# Nanobody design against a helicase associated domain from Ohtaekwangia sp.

The surface covered by this nanobody (VHH) is a helical face of a helicase associated domain-containing protein from Ohtaekwangia sp., where hydrophobic side chains lie among polar and charged ones. The sequence used may be a single domain of that protein.

Target sequence: QLLTKIGLNLSFSFQNVWTEKFQELVTFKKKFGHLQIPTTTTEYRPLHTWAKHQREAYHAGSISKDRYDLLDGIGFNWNPPTGRRKLKK

Starting nanobody: EVQLVESGGGLVQTGDSLRLSCAASGSSGRFASVAWFRQAPGKQRELVARVYLGNITEYADFAKVRFTISRDTAKQTVYLQMSSLRPEDTAVYYCAVWLDGRYYWGQGTQVTVSS

The predicted pose of the binder on its target:
């Protein structure tokens, strides 16, 4: 078994990517007071994409109850406005 | 600076209850989460329970029935109430806070459950 020389990751948090992203979302809310993540800022684009994926999972019925409860508990908007204007199609 | 002090560990018997406390100093309102982890000898550190803002909680499967995480915001303290303890719960229990993309850890408190 290769140990410390290969950068052994002993933290449980490094094994739970979902939880790290959720904590990043909570941090965003604490910093800005809302969950409207900008798409034009390179720093927050991965978080915006992650949030979009959670909404997709919710609408597809594939999001776990635990994850739904966490997101809903911080006021996550499951149905944000999707269009800039209403177009046919 | 973030400082975490765990307390409440000790030697107990199978079936006993125990309450762990984690006193956090510094900027408690800035933590994304406060969590309890545990590490038994020869095993990897594992999540026990976590609390987020708004008192939203998350539990490992082994903890969902027997353990309760709670927060006293007035005292800046997070608790882990452990019930129906078993020898496999024997571990060092660590308090941790998530701030700015990383965990900060306490030094741990030993819980030993005799058969």
């Amino acid at each position: 078994q290769l140990l410390t020389k290969i950068g052994l990751n002993l933290s449980f948090s490094f094994q739970n990517v979902w939880t790290e992203k959720f904590q990043e979302l909570v941090t965003f809310k604490k910093k800005f007071g809302h969950l409207q993540i900008p798409t034009t800022t390179t720093e927050y684009r991965p978080l915006h994409t992650w949030a979009k994926h959670q909404r997709e999972a919710y609408h597809a019925g594939s999001i776990s109850k635990d994850r739904y409860d966490l997101l809903d508990g911080i006021g996550f908007n499951w149905n944000p406005p999707t269009g800039r204007r209403k177009l046919k199609k | 600076e973030v400082q975490l002090v765990e307390s409440g560990g000790g030697l107990v018997q199978t079936g006993d209850s125990l309450r762990l406390s984690c006193a956090a100093s510094g900027s408690s309102g800035r933590f994304a989460s406060v969590a309890w982890f545990r590490q038994a000898p020869g095993k990897q550190r594992e999540l026990v329970a976590r609390v987020y803002l708004g008192n939203i909680t998350e539990y490992a499967d082994f903890a969902k029935v027997r353990f309760t995480i709670s927060r006293d915001t007035a005292k800046q303290t997070v608790y882990l109430q452990m019930s129906s303890l078993r020898p496999e719960d024997t571990a060092v229990y660590y308090c941790a806070v998530w701030l700015d993309g990383r965990y900060y850890w306490g030094q741990g408190t030993q819980v030993t459950v005799s058969s």

Numbering runs sequentially along each chain, without an antibody numbering scheme. All structures, and all verdicts on whether a swap helps, harms or maintains binding, come from computation rather than measurement. Each round alters the baseline, the best design so far, and is compared with it. Swaps always refer to binder residues. The starting nanobody has no reliably predicted position on the target.

## Round 1: Leu99Glu

Leu99Glu, in CDR3, ranks better and becomes the baseline. The model now settles on a pose, although Glu99 makes no consistent contact with the target. Replacing a greasy side chain with a charged one may suit an exposed loop position, but the contacts do not explain the gain.

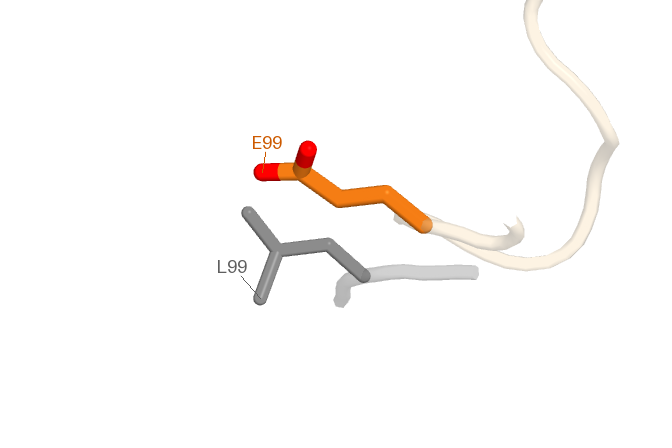
Leu99Glu with no target residue near enough to draw; close-ups show old side chains in gray, new ones in orange and target residues in blue. These views use one predicted model apiece and draw its polar contacts as dashes; some don't hold up in repeat predictions, and the text doesn't count them.

## Round 2: Arg30Lys/Tyr103Asp

With Arg30Lys/Tyr103Asp, predicted affinity falls sharply. In the baseline, Arg30 in CDR1 makes a backbone hydrogen bond to target Lys30, and Tyr103 in CDR3 hydrogen-bonds to target Gln23. The variant cannot be placed reliably and is dropped. Tyrosine to aspartate is the more drastic chemical change, but either swap could be responsible.

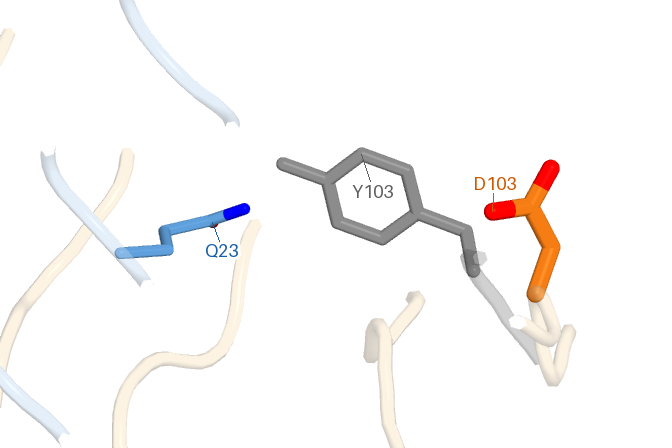
Tyr103Asp beside target Gln23.

## Round 3: Arg30Pro/Ala32Ser

The CDR1 pair Arg30Pro/Ala32Ser is predicted to improve binding, and both swaps are kept. Pro30 preserves the backbone hydrogen bond to target Lys30. Ala32 only grazes target Gln23, Val26 and Thr27, whereas Ser32 rests against Val26 and Thr27 and hydrogen-bonds to the latter. The new hydroxyl and a stiffer loop are both plausible contributors.

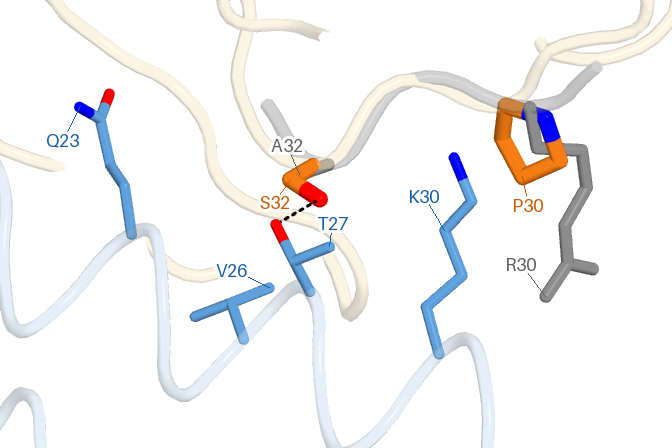
Arg30Pro and Ala32Ser with target Gln23, Val26, Thr27 and Lys30.

## Round 4: Ser33Tyr

Ser33Tyr has a strongly negative predicted effect and is discarded. Ser33, in CDR1, sits against target Gln23 and hydrogen-bonds to it; with tyrosine, no dependable pose remains. Both residues carry a hydroxyl, but the ring probably takes up too much room and holds that group too far out.

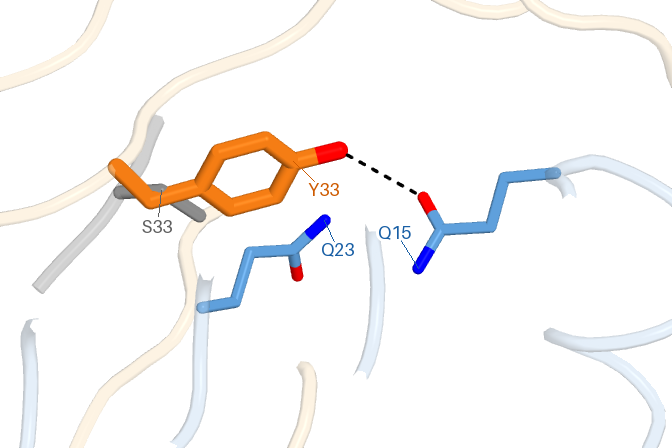
Ser33Tyr with target Gln15 and Gln23.

## Round 5: Trp98Tyr/Tyr103Thr

Trp98Tyr/Tyr103Thr, both in CDR3, is superior by the score and becomes the baseline. Trp98 lies against target Glu20 and Gln23, and Tyr98 retains only Gln23. Tyr103, by now resting on target Phe12, gives way to a threonine that just brushes target Gln15. Binder Ser33 and Tyr52 also stop packing against Gln23. Smaller side chains may let the loop sit more comfortably, but these lost contacts do not account for the improvement.

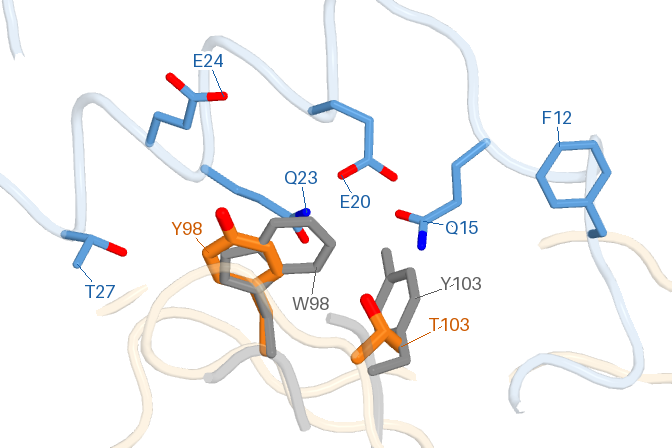
Trp98Tyr and Tyr103Thr with target Phe12, Gln15, Glu20 and Gln23 among the residues drawn.

## Round 6: Thr57Ile

Thr57Ile leaves predicted affinity about level, so the baseline stands. Thr57, in CDR2, has only a glancing contact with target Leu70, and isoleucine has no stable contact. The extra hydrophobic surface apparently finds nothing to cover.

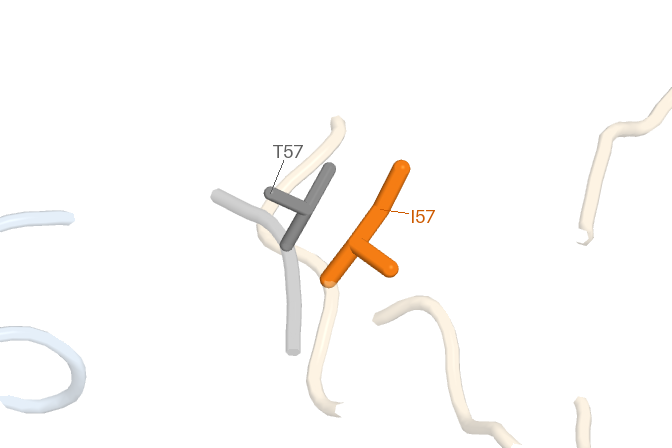
Thr57Ile, with no target residue close enough to draw.

## Round 7: Tyr52Arg/Leu53Thr

Tyr52Arg/Leu53Thr ranks far worse and is rejected. In the baseline's CDR2, Tyr52 packs against target Phe22 and Leu70, and Leu53 against target Lys30. The variant has no trustworthy pose. Putting a charge on a hydrophobic patch and shortening its neighbour could each be costly, and this round cannot separate them.

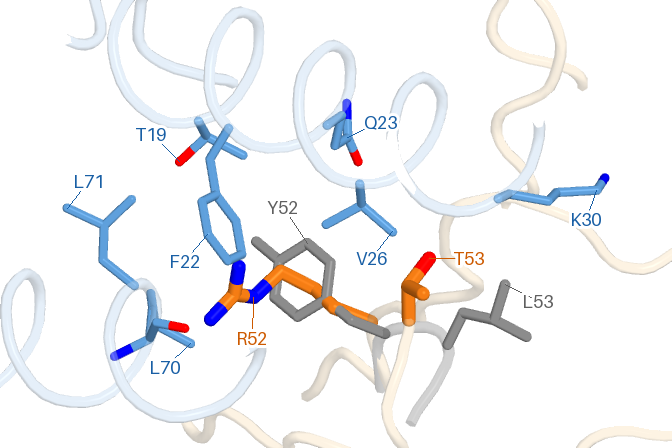
Tyr52Arg and Leu53Thr with nearby target residues, including Phe22, Val26, Lys30 and Leu70.

## Round 8: Ser28Thr

For Ser28Thr the predicted effect is neutral, and serine stays. Neither residue at this CDR1 position keeps in touch with the target, so the added methyl group probably has little to act on.

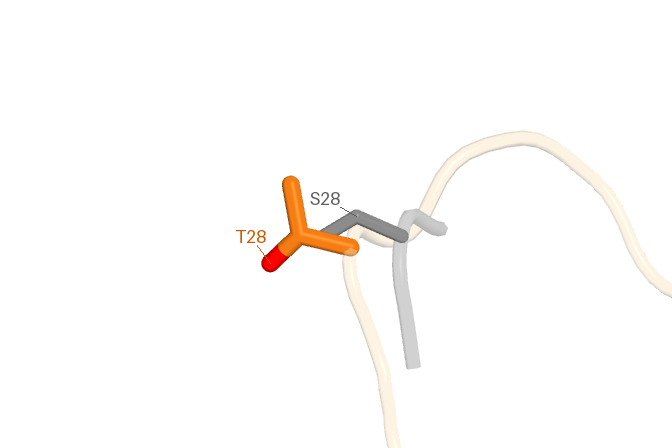
Ser28Thr, with no target residue within drawing range.

## Round 9: Pro30Ser/Ser32Ala

Pro30Ser/Ser32Ala is inferior by the score and is set aside. The backbone hydrogen bond to target Lys30 survives with Ser30. Ala32, however, loses the hydrogen bond and close fit to target Thr27, and only skims Gln23, Val26 and Thr27. This fits a useful role for Ser32, though losing proline's rigidity may matter too.

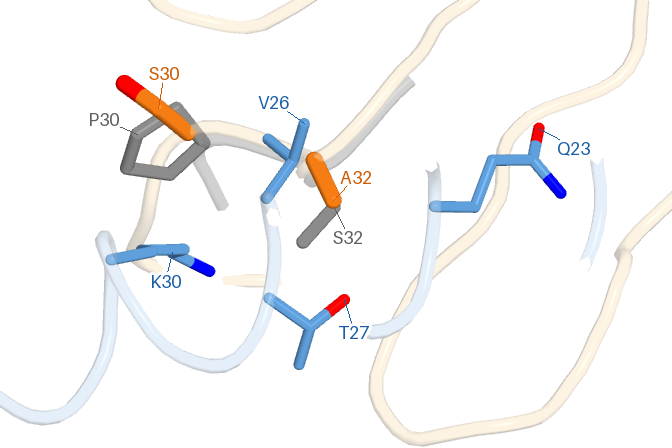
Pro30Ser and Ser32Ala facing target Gln23, Val26, Thr27 and Lys30.

## Round 10: Leu53Phe

Predicted affinity rises with Leu53Phe, which joins the baseline. Like leucine, Phe53 lies against target Lys30, and binder Tyr52 now also packs against target Val26. Lysine has a long hydrocarbon stem, which a flat ring may cover better than leucine does. The adjustment next door may add to the benefit.

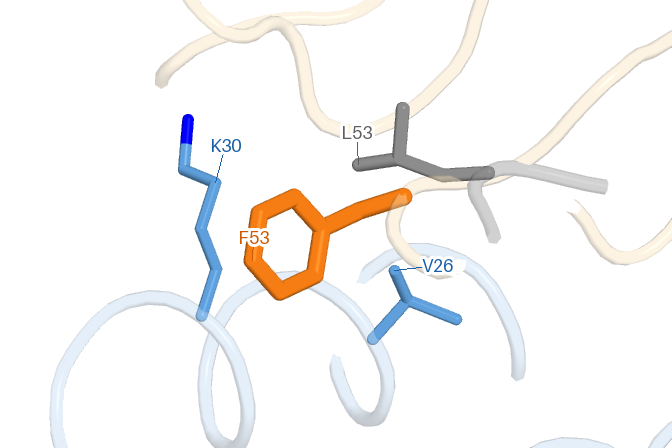
Leu53Phe with target Val26 and Lys30.

## Round 11: Ser32Gly/Tyr98Arg

Ser32Gly/Tyr98Arg is predicted to impair binding severely and is not kept. The nanobody adopts a different pose, without the contacts of Ser32 to target Thr27 and Tyr98 to target Gln23. Gly32 ends up loosely beside target Asp69, Leu70, Gly73 and Ile74, while Arg98 forms a salt bridge with target Asp72. That charge pair belongs to another arrangement and evidently does not make up for what is lost.

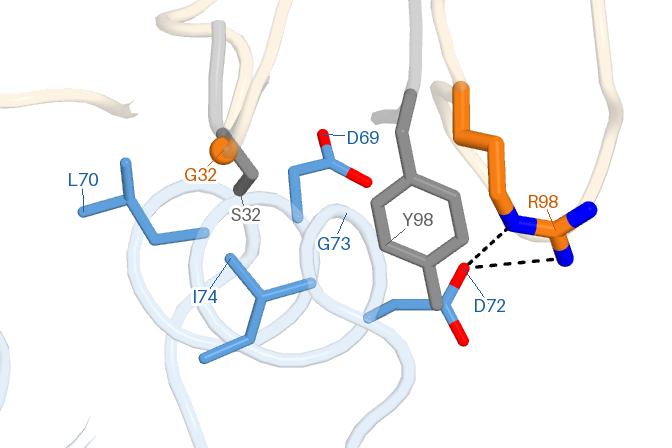
Ser32Gly and Tyr98Arg with target Asp69, Leu70, Asp72, Gly73 and Ile74.

## Round 12: Ser32Leu/Tyr98Arg

Ser32Leu/Tyr98Arg ranks far below the baseline, which is unchanged. The same Thr27 and Gln23 contacts on the target are at stake, and this time no convincing pose emerges. Arg98 is common to this round and the previous one, which casts suspicion on it, but it is not tested alone.

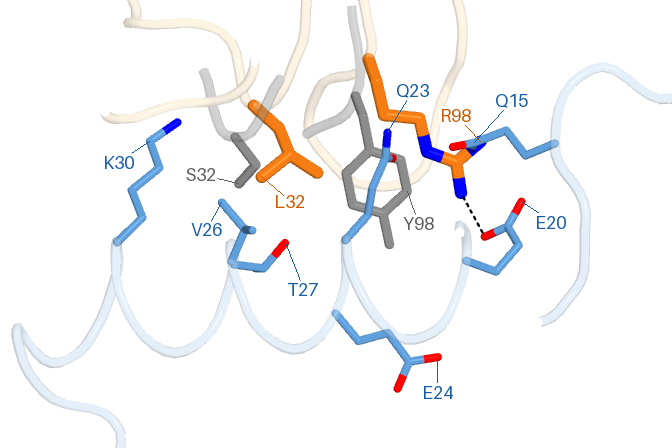
Ser32Leu and Tyr98Arg with surrounding target residues, including Gln23, Val26, Thr27 and Lys30.

## Round 13: Phe31Glu

Phe31Glu causes a large drop in predicted affinity and is discarded. Phe31, in CDR1, makes only light contact with target Lys30, yet the glutamate variant cannot be positioned with confidence, despite offering an opposite charge. So slight a contact does not explain the loss; the ring may instead support the shape of the loop.

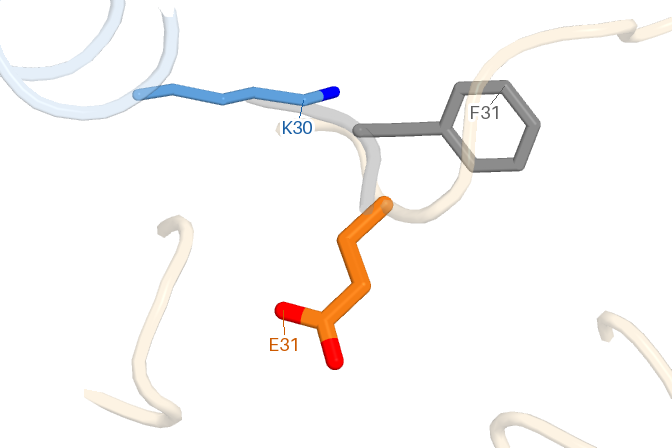
Phe31Glu near target Lys30.

## Round 14: Ser33Lys

The predicted effect of Ser33Lys is strongly negative, so Ser33 remains. Serine hydrogen-bonds to target Gln23, while the lysine variant has no settled pose. Tyrosine and lysine differ in chemistry but are both much larger than serine, which suggests that space here is limited.

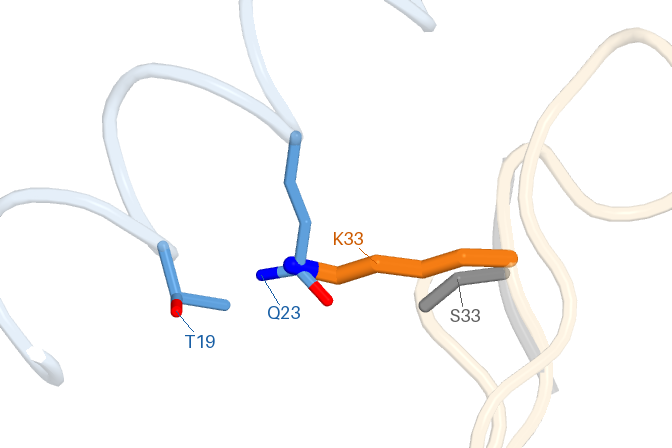
Ser33Lys with target Thr19 and Gln23.

## Round 15: Phe31Tyr/Phe53Leu

Phe31Tyr/Phe53Leu ranks worse and is not adopted. Tyr31 grazes target Lys30 as phenylalanine does, Leu53 still lies against that lysine, and binder Ile56 gains packing with target Ile74. The contacts show no obvious penalty. Undoing the favorable swap of round 10 could be enough to explain the result, leaving the effect of Tyr31 uncertain.

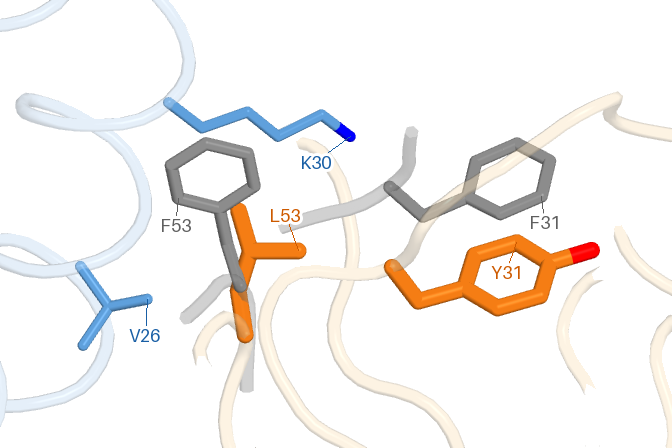
Phe31Tyr and Phe53Leu with target Val26 and Lys30.

## Round 16: Arg50Asp

Arg50Asp is far inferior by the score, and arginine is retained. Arg50, in CDR2, only brushes target Thr19 and Gln23, but with aspartate the model finds no reliable pose. Direct contacts say little here. Reversing the charge may be unfavorable near the target's acidic residues, or the short side chain may fail to support neighbouring binder residues.

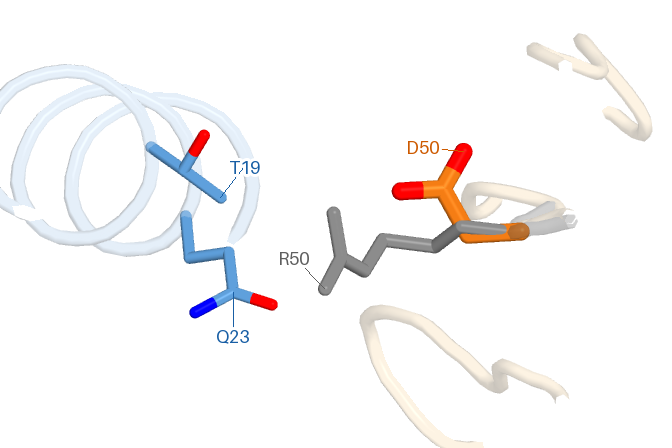
Arg50Asp with target Thr19 and Gln23.

## Round 17: Phe53Glu/Tyr98Thr

Predicted affinity falls steeply with Phe53Glu/Tyr98Thr, and the pair is dropped. It removes the rings that rest on target Lys30 and Gln23, and the pose becomes uncertain. Glutamate could in principle pair with the lysine, but any such attraction appears insufficient. The loss cannot be assigned to either swap.

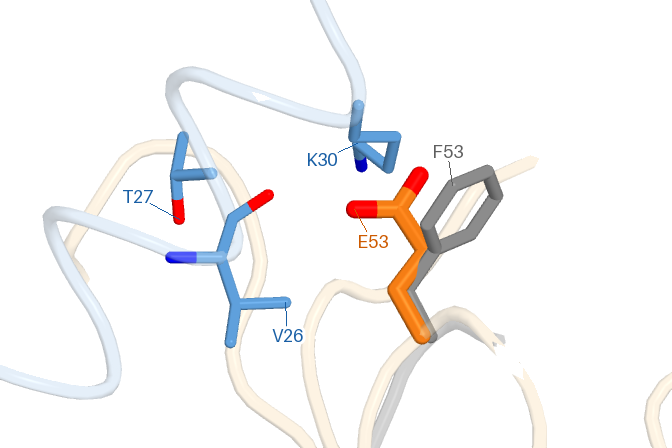
Phe53Glu with target Val26, Thr27 and Lys30.

## Round 18: Ser32Asp/Glu58Met

Ser32Asp/Glu58Met ranks much worse and is rejected, even though it adds contacts. Asp32 keeps the hydrogen bond and packing with target Thr27 and forms a salt bridge with target Lys30. In CDR2, Met58 keeps glutamate's contact with target Leu70 and also reaches Thr19. Meanwhile, binder Tyr52 leaves target Leu70 and packs against Gln23, and binder Asp61 comes close to target Asp66. The disturbed hydrophobic packing, repulsion between these acids, or the cost of burying Asp32 may outweigh the additions.

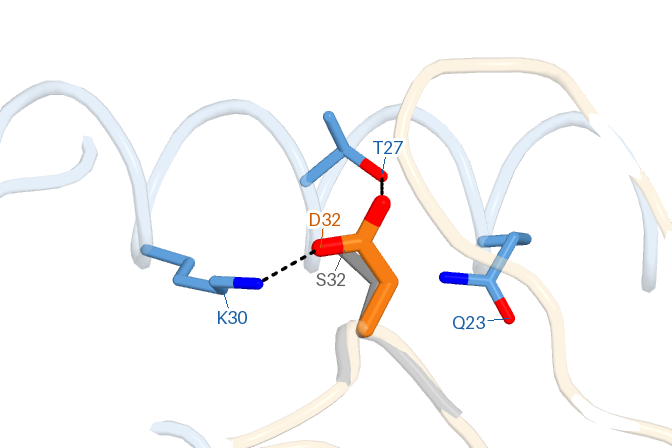
Ser32Asp with target Gln23, Thr27 and Lys30.

## Round 19: Ser32Ile

Ser32Ile ranks about the same as the baseline and does not replace it. Isoleucine gives up the hydrogen bond to target Thr27 but packs against Gln23, Val26, Thr27 and Lys30. Binder Tyr52 loses its contact with Val26, and binder Asp61 again approaches target Asp66. Broader packing seems to offset these costs, so a hydrogen bond is not the only workable option here.

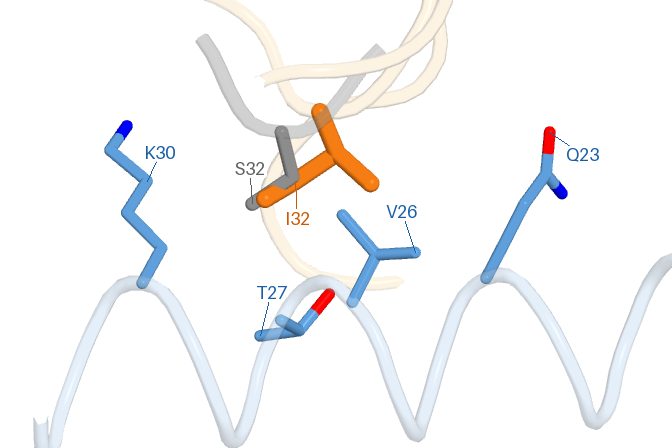
Ser32Ile with target Gln23, Val26, Thr27 and Lys30.

## The resulting design and what the target favors

The best design is the baseline from round 10, carrying Arg30Pro/Ala32Ser/Leu53Phe/Trp98Tyr/Leu99Glu/Tyr103Thr. It ranks far above the start and has a confidently predicted interface.

Final nanobody: EVQLVESGGGLVQTGDSLRLSCAASGSSGPFSSVAWFRQAPGKQRELVARVYFGNITEYADFAKVRFTISRDTAKQTVYLQMSSLRPEDTAVYYCAVYEDGRTYWGQGTQVTVSS

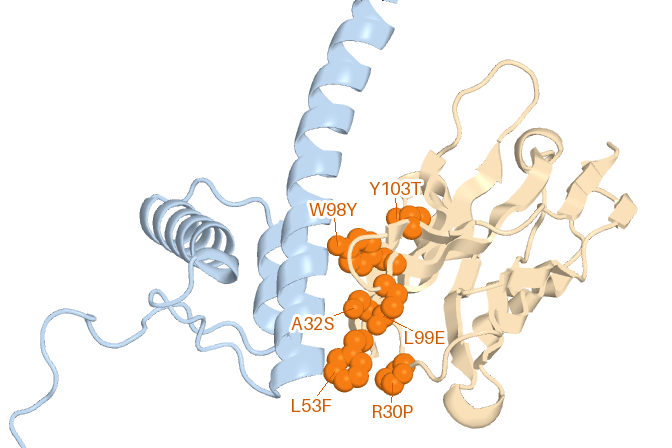
The whole final complex, with the target in pale blue, the binder in pale orange and the side chains that differ from the start as orange spheres.

The predictions favor a binder that covers the target's hydrophobic patch with CDR2. Tyr52 lies on target Phe22, Val26 and Leu70, Ile56 on Leu70 and Gly73, and Glu58 against Leu70. Target Lys30 is held by the Phe53 ring, a backbone hydrogen bond from Pro30, and a salt bridge with Glu99 that is not seen when that swap first enters. At binder position 53, phenylalanine is preferred to leucine.

On the polar side, target Gln23 is best met by a small hydrogen-bonding residue at binder position 33, with an aromatic side chain at 98 alongside. Target Thr27 accepts either serine's hydrogen bond or isoleucine's packing from position 32. Binder positions 28 and 57 tolerate the modest swaps tried, with no gain.

The predictions argue against large side chains at binder position 33 and against acids in place of Phe31 or Arg50, however light their contacts. Charged replacements for the rings at 52, 53 and 98 also look unpromising, though they are tested only in pairs. A new salt bridge is not enough to recommend a swap when it comes with a shifted pose or disturbed packing.